# Designing a minibinder for a YraN family protein

A phenylalanine sits in a loop of the target, a YraN family protein from Edaphocola. The starting minibinder, 94 residues long, meets that ring with helices and pairs its first strand with a strand of the target.

Target sequence: MATKGSYGEQLAVAYLQEKQHTILHTNLRIGRREVDIVSQEDSLLIFTEVKTRTSFDFGYPEAAVTPQKQEHIKSVAAAYLQEHPEYKQIRFDVISILLQNGKAVEYHHIEGAFY

Starting binder: MAEVKATIERRDGTRYEVYIYRSSDDTIDVQVDKFRFRIDIAELKAVKDEDEAAKYLKSAMKRSGKDPKERFRFIRAIVFAVIAAVAIQRLIFR

The two are predicted to dock like this:
């Protein structure tokens, strides 16, 4: 495989699986746009953006999902739903992972981060 | 109407759920466990660092009439969750 998900994305996949999500796709690309994780929790289809950070210091997360990124993720979701009309409800999430010495020390999972 | 839920999970297995509600054009309510307190969005945006943010949130919790020991255990996680939610909501509401 020429490209693998980042370490942060691998951590987020494991996190979601432990929360009983079914992982449908990682790094789903439609056209020039990409979503980090597509998963399902019961009948809910979830599109997740993953961010990693290494600082203990307070900072406005540079991992905040910009309006442009939000529109890109929504575009991927819309295209995906055209091919998968069985899904009736979607949600957009953000997972932010604090890494310390290469290890995940804290997960912040923001459900319904935008719409 | 825009309700945000943030889950903070730490390496030692501790887990906190933070619920954030829009309570007006200028305020949000934050609920952690049984504690619910109100935050002025403009005041939070004026905070410049983590120490100021922690002091601000402790004050907001105290104004709600609650002072249980548990709020000091997770203040940093709450600070991060609140700031992330405010950043995302600003993008949505503006």
């Amino acid at each position: 495989m020429a490209t693998k998900g980042s370490y942060g994305e691998q951590l987020a996949v494991a996190y979601l699986q432990e929360k009983q999500h079914t992982i449908l796709h990682t790094n789903l690309r439609i056209g020039r746009r990409e979503v980090d994780i597509v998963s399902q929790e019961d009948s809910l289809l979830i599109f997740t953006e993953v961010k990693t950070r290494t600082s203990f210091d307070f900072g406005y997360p540079e991992a905040a999902v910009t309006p442009q990124k939000q529109e890109h993720i929504k575009s991927v979701a819309a295209a995906y739903l055209q091919e998968h009309p069985e899904y009736k409800q979607i949600r957009f999430d953000v997972i932010s992972i604090l890494l310390q010495n290469g290890k995940a020390v804290e997960y912040h999972h923001i459900e319904g981060a935008f719409y | 109407m825009a309700e945000v839920k943030a889950t903070i999970e730490r390496r030692d297995g501790t887990r906190y759920e933070v619920y954030i509600y829009r309570s007006s054009d200028d305020t949000i309510d934050v609920q952690v466990d049984k504690f619910r307190f109100r935050i002025d969005i403009a005041e939070l945006k004026a905070v410049k660092d983590e120490d100021e943010a922690a002091k601000y949130l402790k004050s907001a919790m105290k104004r709600s009439g609650k002072d249980p020991k548990e709020r000091f255990r997770f203040i940093r996680a709450i600070v991060f969750a609140v700031i992330a939610a405010v950043a995302i909501q600003r993008l949505i509401f503006r």

All structures and outcomes here are a model's predictions, untested at the bench. Substitutions are always in the binder, and each trial modifies the incumbent, the best design so far.

## The helical face and its neighbours

Q: What do Arg11Glu, Glu50Ser and Phe80Tyr do in trial 1?

A: They are predicted to be harmless but no help, so the starting design stays. In the third helix, Tyr80 keeps the old ring's contacts, reaches target Phe58 and hydrogen-bonds to target Ser96. Ser50 adds a hydrogen bond to target Asp57, and Glu11 a salt bridge to target Lys103. Extra polar contacts need not add up to a gain.

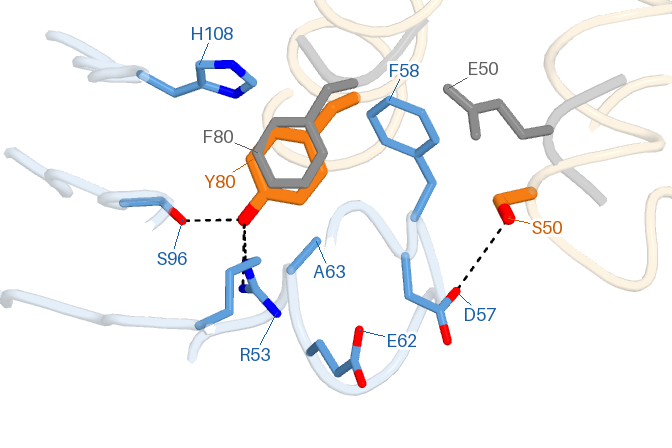
Phe80Tyr and Glu50Ser near target Asp57, Phe58 and Ser96, with old side chains gray, new ones orange and target residues blue. In every panel, a dashed line is a polar contact in that particular model; some don't hold up in repeat predictions, and the text doesn't count them.

Q: How does trial 2 fare with Ile8Thr, Glu9Lys, Ala81Ser and Ile88Met?

A: Binding is about as likely as before, by the model, and nothing is kept. On the first strand, Lys9 trades a salt bridge with target Lys19 for one with target Glu18. In the third helix, flexible Met88 leaves target Phe114 for Ala64, Val65 and Val94, exchanging one nonpolar surface for another.

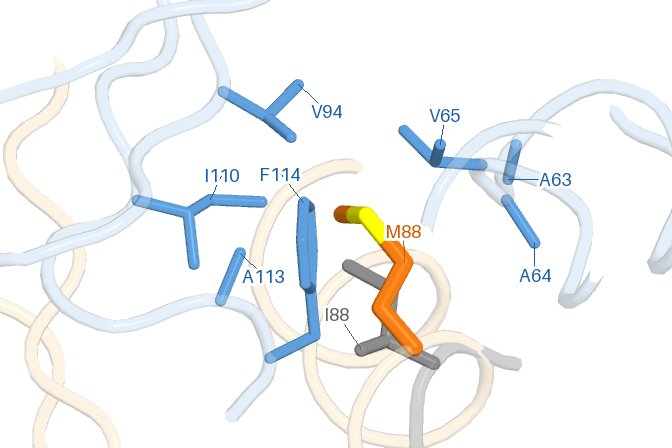
Ile88Met among target Ala64, Val65, Val94 and Phe114.

Q: Trial 3 brings Ala6Gly, Arg10Glu, Phe80Trp and Arg90Tyr. What follows?

A: The set is predicted to be very harmful, and no reliable binding arrangement emerges. Glu10 puts a negative charge where arginine paired with target Glu106, glycine may loosen the strand, and tryptophan may crowd the site by target His108. These remain guesses.

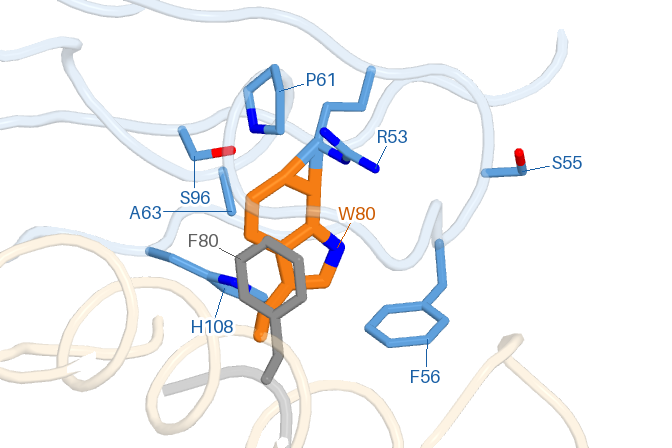
Phe80Trp near target Arg53, Ser96 and His108.

Q: What comes of Lys45Met, Phe80Tyr and Ala84Leu in trial 4?

A: This design is more likely to bind, by the model, and becomes the incumbent. Ala84 only grazed target Ile110, whereas the longer leucine rests against it. Tyr80 hydrogen-bonds to target Arg53 and lies against Phe56, Phe58 and His108, while Met45 makes no lasting contact. Trial 1 included Tyr80 without a gain, so leucine filling a gap is a plausible, though unisolated, cause.

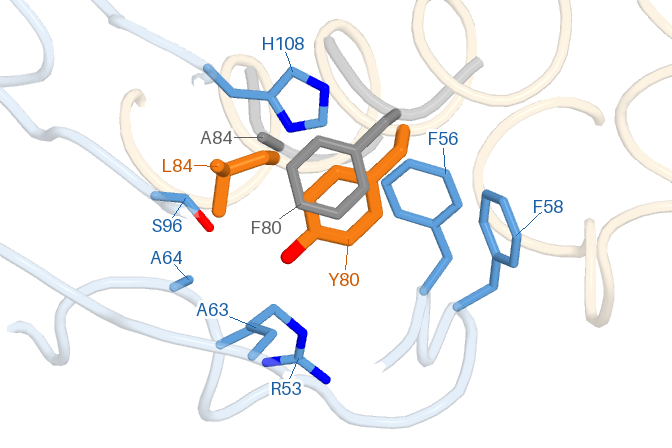
Phe80Tyr and Ala84Leu near target Arg53, Phe58 and His108.

## Around the rim

Q: Trial 5 tries Lys5Arg, Glu50Asp, Arg90Glu and Arg94Tyr. With what result?

A: The model rates them harmful. At the start of the first strand, Arg5 retains lysine's backbone bond and salt bridge with target Glu111 but loses its close packing. In the second helix, the shorter Asp50 touches target Phe58 but no longer Phe56. Both losses may matter, although the contacts settle little.

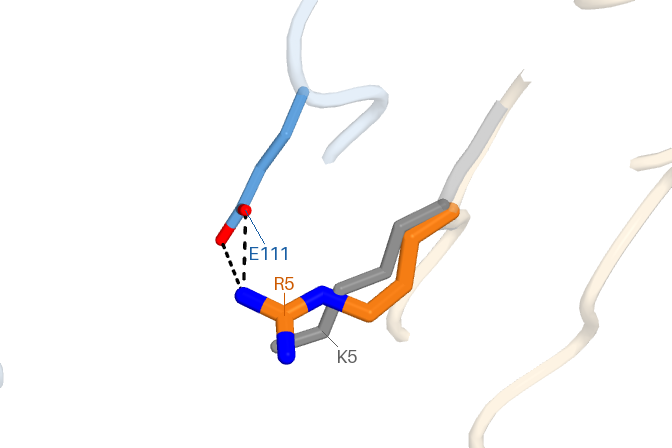
Lys5Arg beside target Glu111.

Q: Where do Arg10Phe, Val47Leu, Glu50Ser and Ile88Thr leave trial 6?

A: Roughly level in predicted binding, so the incumbent stays. Phe10 still leans on target Glu106, without a salt bridge. Thr88 gives up target Ala64 and Val94, holds Ala113 and Phe114, and bonds through its backbone to Gln70. Binder Lys5 also loses its salt bridge, suggesting that neither charge pair is indispensable.

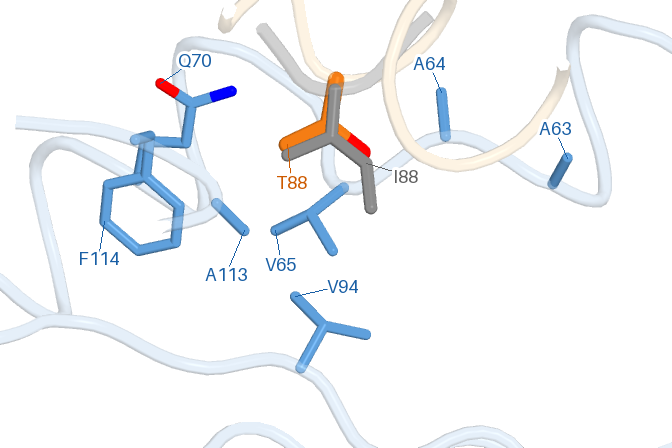
Ile88Thr near target Gln70, Ala113 and Phe114.

Q: What about Val47Ile, Ala77Val and Ile88Ser in trial 7?

A: The binder becomes less likely to bind, by the model. Ser88 also gains the backbone bond to target Gln70, but of isoleucine's nonpolar partners it retains only Ala113. Serine may cover too little of this patch, though Val77, now against target Glu106, could share responsibility.

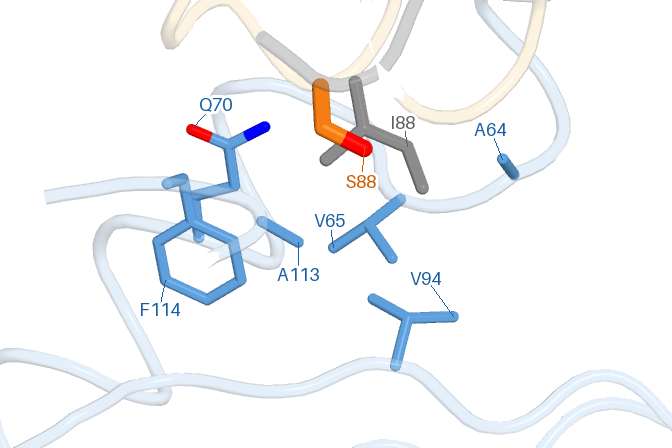
Ile88Ser near target Gln70, Val94 and Ala113.

## The third helix and the adjoining strand

Q: How does trial 8 respond to Ile8Arg, Ala53Tyr and Leu84Tyr?

A: Predicted binding falls sharply and the binder shifts. Tyr84 loses leucine's contact with target Ile110, and Tyr53, in the second helix, loses alanine's with target Phe58. The rings may be too bulky for these places, and a new salt bridge from Arg8 to target Glu106 does not compensate.

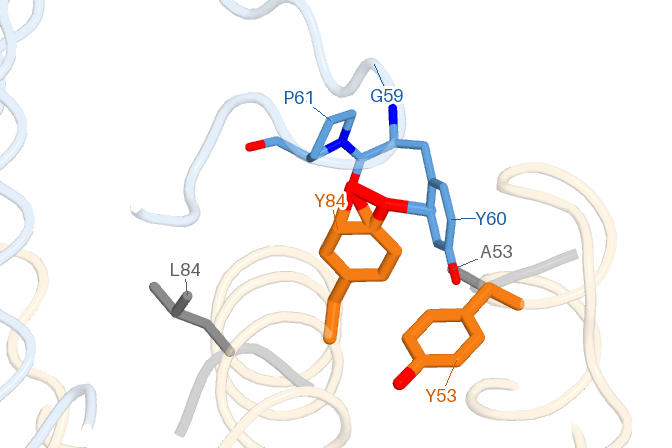
Leu84Tyr and Ala53Tyr near target Gly59, Tyr60 and Pro61, with the old binder laid onto the new pose.

Q: Trial 9 combines Val4Tyr, Lys5Ile, Ala77Thr and Leu84Met. What happens?

A: The combination is predicted to be very harmful. Ile5 lacks both the salt bridge and the backbone bond to target Glu111, and Met84 merely brushes target Ile110. Tyr4 reaches Ile110 and Thr77 hydrogen-bonds to target Glu106, but a frayed strand pairing and looser helix probably outweigh them.

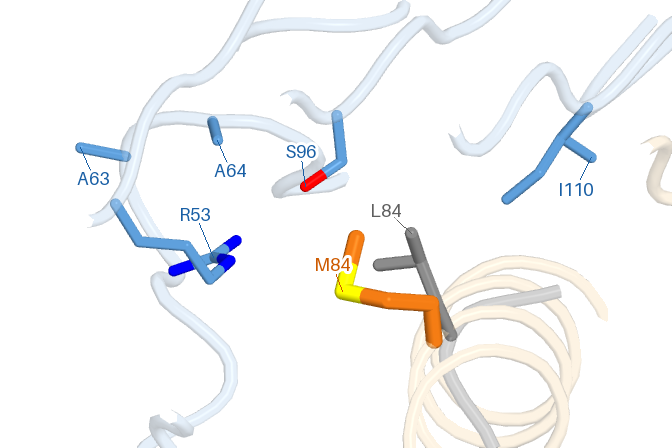
Leu84Met near target Ala63, Ala64 and Ile110.

Q: What is the effect of Thr7Asn, Arg10Thr, Ala81Leu and Ala87Leu in trial 10?

A: Binding is less likely, by the model. Asn7 adds a hydrogen bond to target Glu111, and the leucines, replacing marginal alanines, reach target His108 and Pro61. Thr10, however, loses both packing and charge pairing with target Glu106. Since Phe10 was tolerated, the packing may be the more important loss.

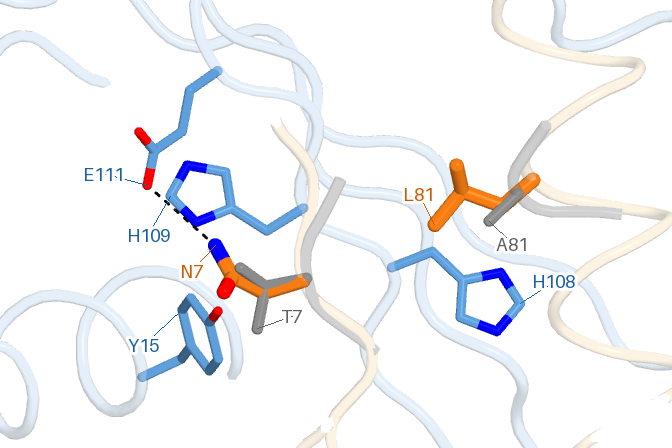
Thr7Asn and Ala81Leu near target His108, His109 and Glu111.

## Beside the target's Tyr15 and Lys19

Q: Trial 11 introduces Glu9Asn, Arg15Tyr, Ala85Met and Arg90Ile. How does it do?

A: These are predicted to be harmful. Asn9 hydrogen-bonds to target Tyr15 but forfeits glutamate's salt bridge with target Lys19. Replacing binder Arg15 removes a positive charge near that lysine, yet the new ring hardly engages it. Met85 touches target Ile110, as alanine did. Lost charge pairing, including binder Lys5's, may contribute.

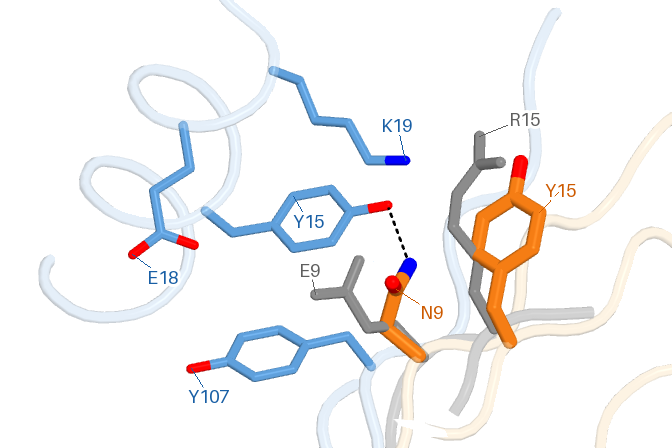
Glu9Asn and Arg15Tyr near target Tyr15, Glu18 and Lys19.

Q: What do Glu9Tyr, Asp49Val, Ala85Glu and Ala87Val bring in trial 12?

A: A much lower chance of binding, by the model, and a displaced binder. Tyr9 nestles against target Tyr15 and Tyr107. Glu85 abandons target Ile110 for a salt bridge with Arg53, while binder Tyr80 loses target Arg53, Phe56 and Phe58. A charge on this nonpolar helix face may be what moves it.

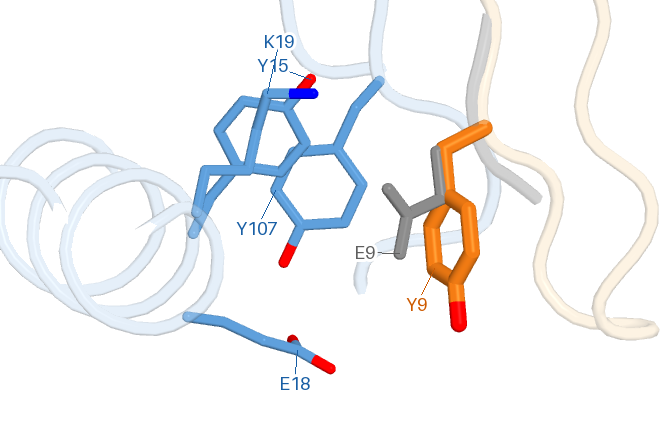
Glu9Tyr near target Tyr15, Lys19 and Tyr107.

Q: And Glu9Leu, Arg15Glu, Val79Ala and Ala85Val in trial 13?

A: They are predicted to be helpful, and all enter the incumbent. Leu9 fits against target Tyr15 and Tyr107 and removes a negative charge near target Glu18. On the second strand, Glu15 takes over the salt bridge to target Lys19, turning repulsion into attraction. Val85 stays against target Ile110, and Ala79 gives up only a faint contact. The division of labour between positions 9 and 15 looks favorable, but no substitution is isolated.

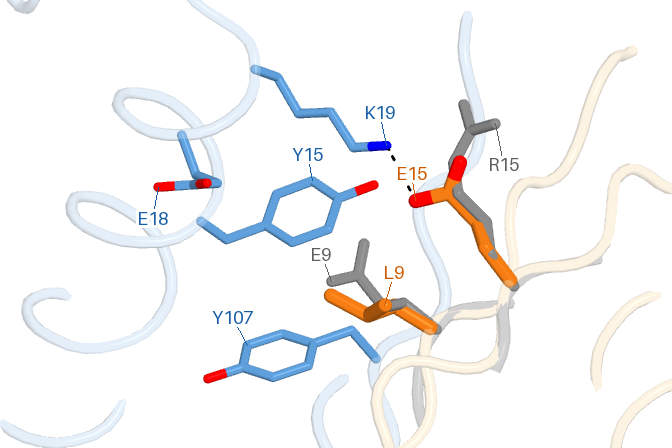
Glu9Leu and Arg15Glu near target Tyr15, Lys19 and Tyr107.

## Around target Glu111 and Phe114

Q: How does trial 14 fare with Lys5Arg, Thr7Val, Lys48Tyr and Ile88Phe?

A: The model finds it less likely to bind. Arg5 and Val7 preserve their predecessors' contacts, and Tyr48 stays peripheral. Phe88 spreads onto target Ala64, Val65 and Ile110 while losing Phe114. Met88 lost that partner harmlessly, so the contacts offer no clear explanation.

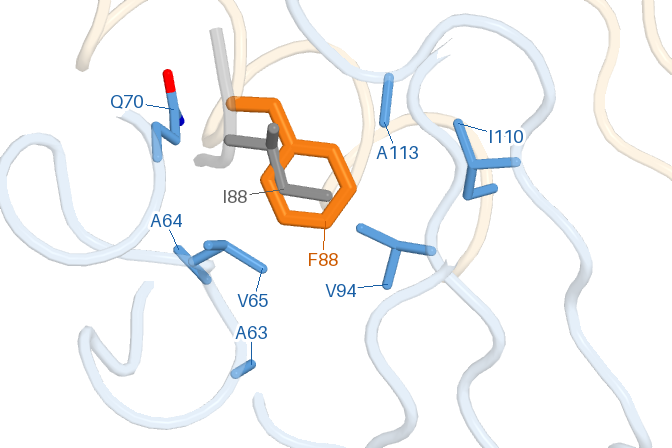
Ile88Phe among target Val65, Val94 and Ile110.

Q: What follows from Lys5Asn, Ile8Asn and Ile88Ser in trial 15?

A: They are predicted to be very harmful, and the binder slides. Asn5 releases target Glu111, Asn8 replaces Thr7 as backbone partner of target His109, and Leu9 loses its bond to target Tyr107. The strand has apparently slipped out of register. Ser88 again holds only target Ala113.

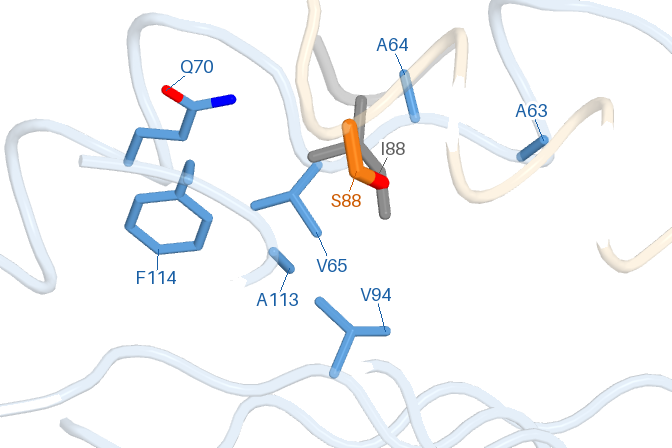
Ile88Ser near target Val94, Ala113 and Phe114.

Q: Trial 16 makes Glu50Ser, Ser59Ala and Ile88Asn. What is the outcome?

A: The model finds them neutral, and the incumbent stands. Asn88 leaves target Val94 and Phe114 but settles against Ala64 and Val65, hydrogen-bonding to the latter's backbone. Ser50 adds hydrogen bonds to target Phe56 and Asp57. A polar residue seems tolerable at 88 when it finds enough partners.

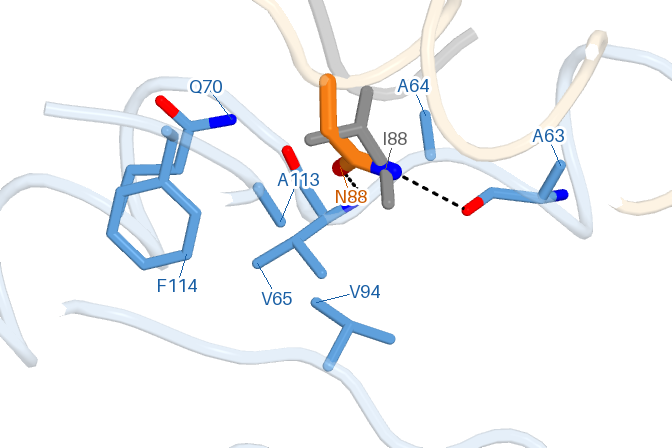
Ile88Asn near target Ala64, Val65 and Gln70.

Q: What do Lys5Arg, Ile8Val, Leu84Val and Ala87Asn do in trial 17?

A: They make binding far less likely, by the model. Arg5 loses packing against target Glu111, Val8 no longer reaches target Glu106, and Asn87 only skims the surface. Val84 still meets target Ile110. Shorter side chains may loosen the fit, but these modest changes hardly explain so large a drop.

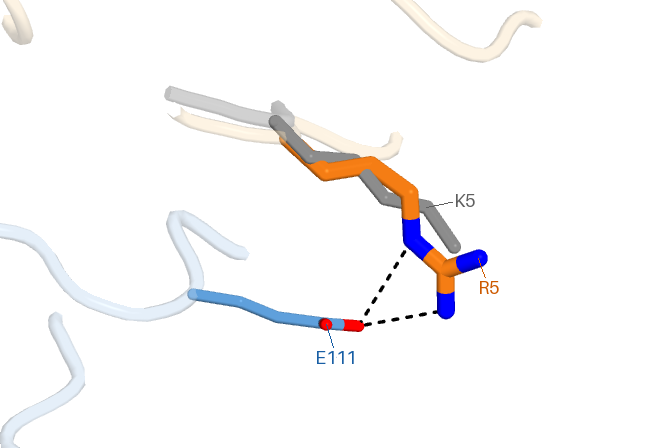
Lys5Arg next to target Glu111.

Q: What happens with Val47Ile, Asp49Trp, Ala77Asn and Ile88Arg in trial 18?

A: The set is predicted to be very harmful, and the binder docks differently, with none of the new residues in steady contact. Position 47 loses target Phe58, 77 loses target His108, and 88 leaves its nonpolar patch. Arginine's charge may suit that patch poorly.

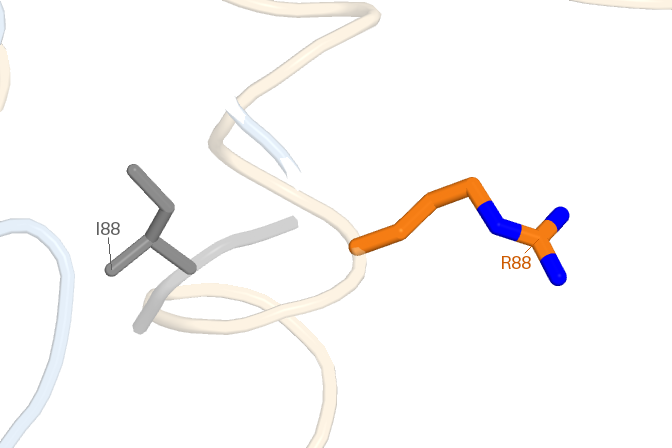
Ile88Arg, with the old binder laid onto the new pose and no target residue close enough to draw.

## What this target wants

The best design comes from trial 13 and carries Glu9Leu, Arg15Glu, Lys45Met, Val79Ala, Phe80Tyr, Ala84Leu and Ala85Val. Its interface is confidently modelled, and it is predicted to be far more likely to bind than the start.

Final binder: MAEVKATILRRDGTEYEVYIYRSSDDTIDVQVDKFRFRIDIAELMAVKDEDEAAKYLKSAMKRSGKDPKERFRFIRAIAYAVILVVAIQRLIFR

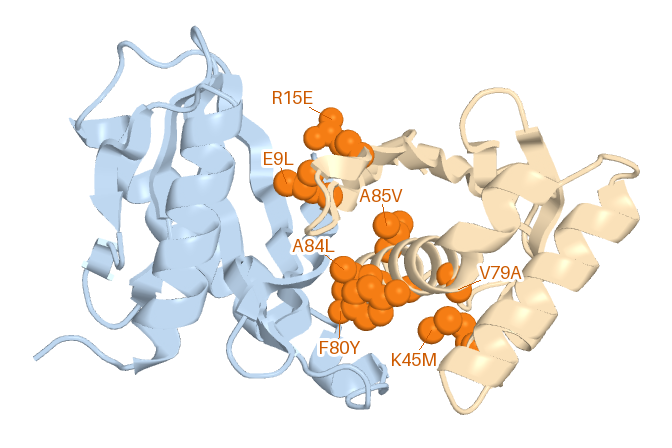
The final complex, with the target pale blue, the binder pale orange and side chains changed from the start as orange spheres.

The predictions favor a first strand held in register, with binder positions 5, 7, 9 and 11 bonded to the backbone of target Glu111, His109, Tyr107 and Val105. They favor lysine at 5, since every set replacing it fares worse, along with leucine at 9 against the target's tyrosines and glutamate at 15 facing target Lys19.

On the third helix, they favor Tyr80 by target Arg53, Ser96 and His108, Leu84 and Val85 against target Ile110, and Ile88 over target Val94, Ala113 and Phe114. Binder Val47, Glu50, Ala53 and Ile83 surround target Phe58. Positions 50 and 88 allow some variety.

The predictions disfavor sets that replace Leu84, put bulky rings at 53, add charge at 85 or 88, or shrink 88 to serine. Because substitutions always come in groups, each of these preferences is an inference.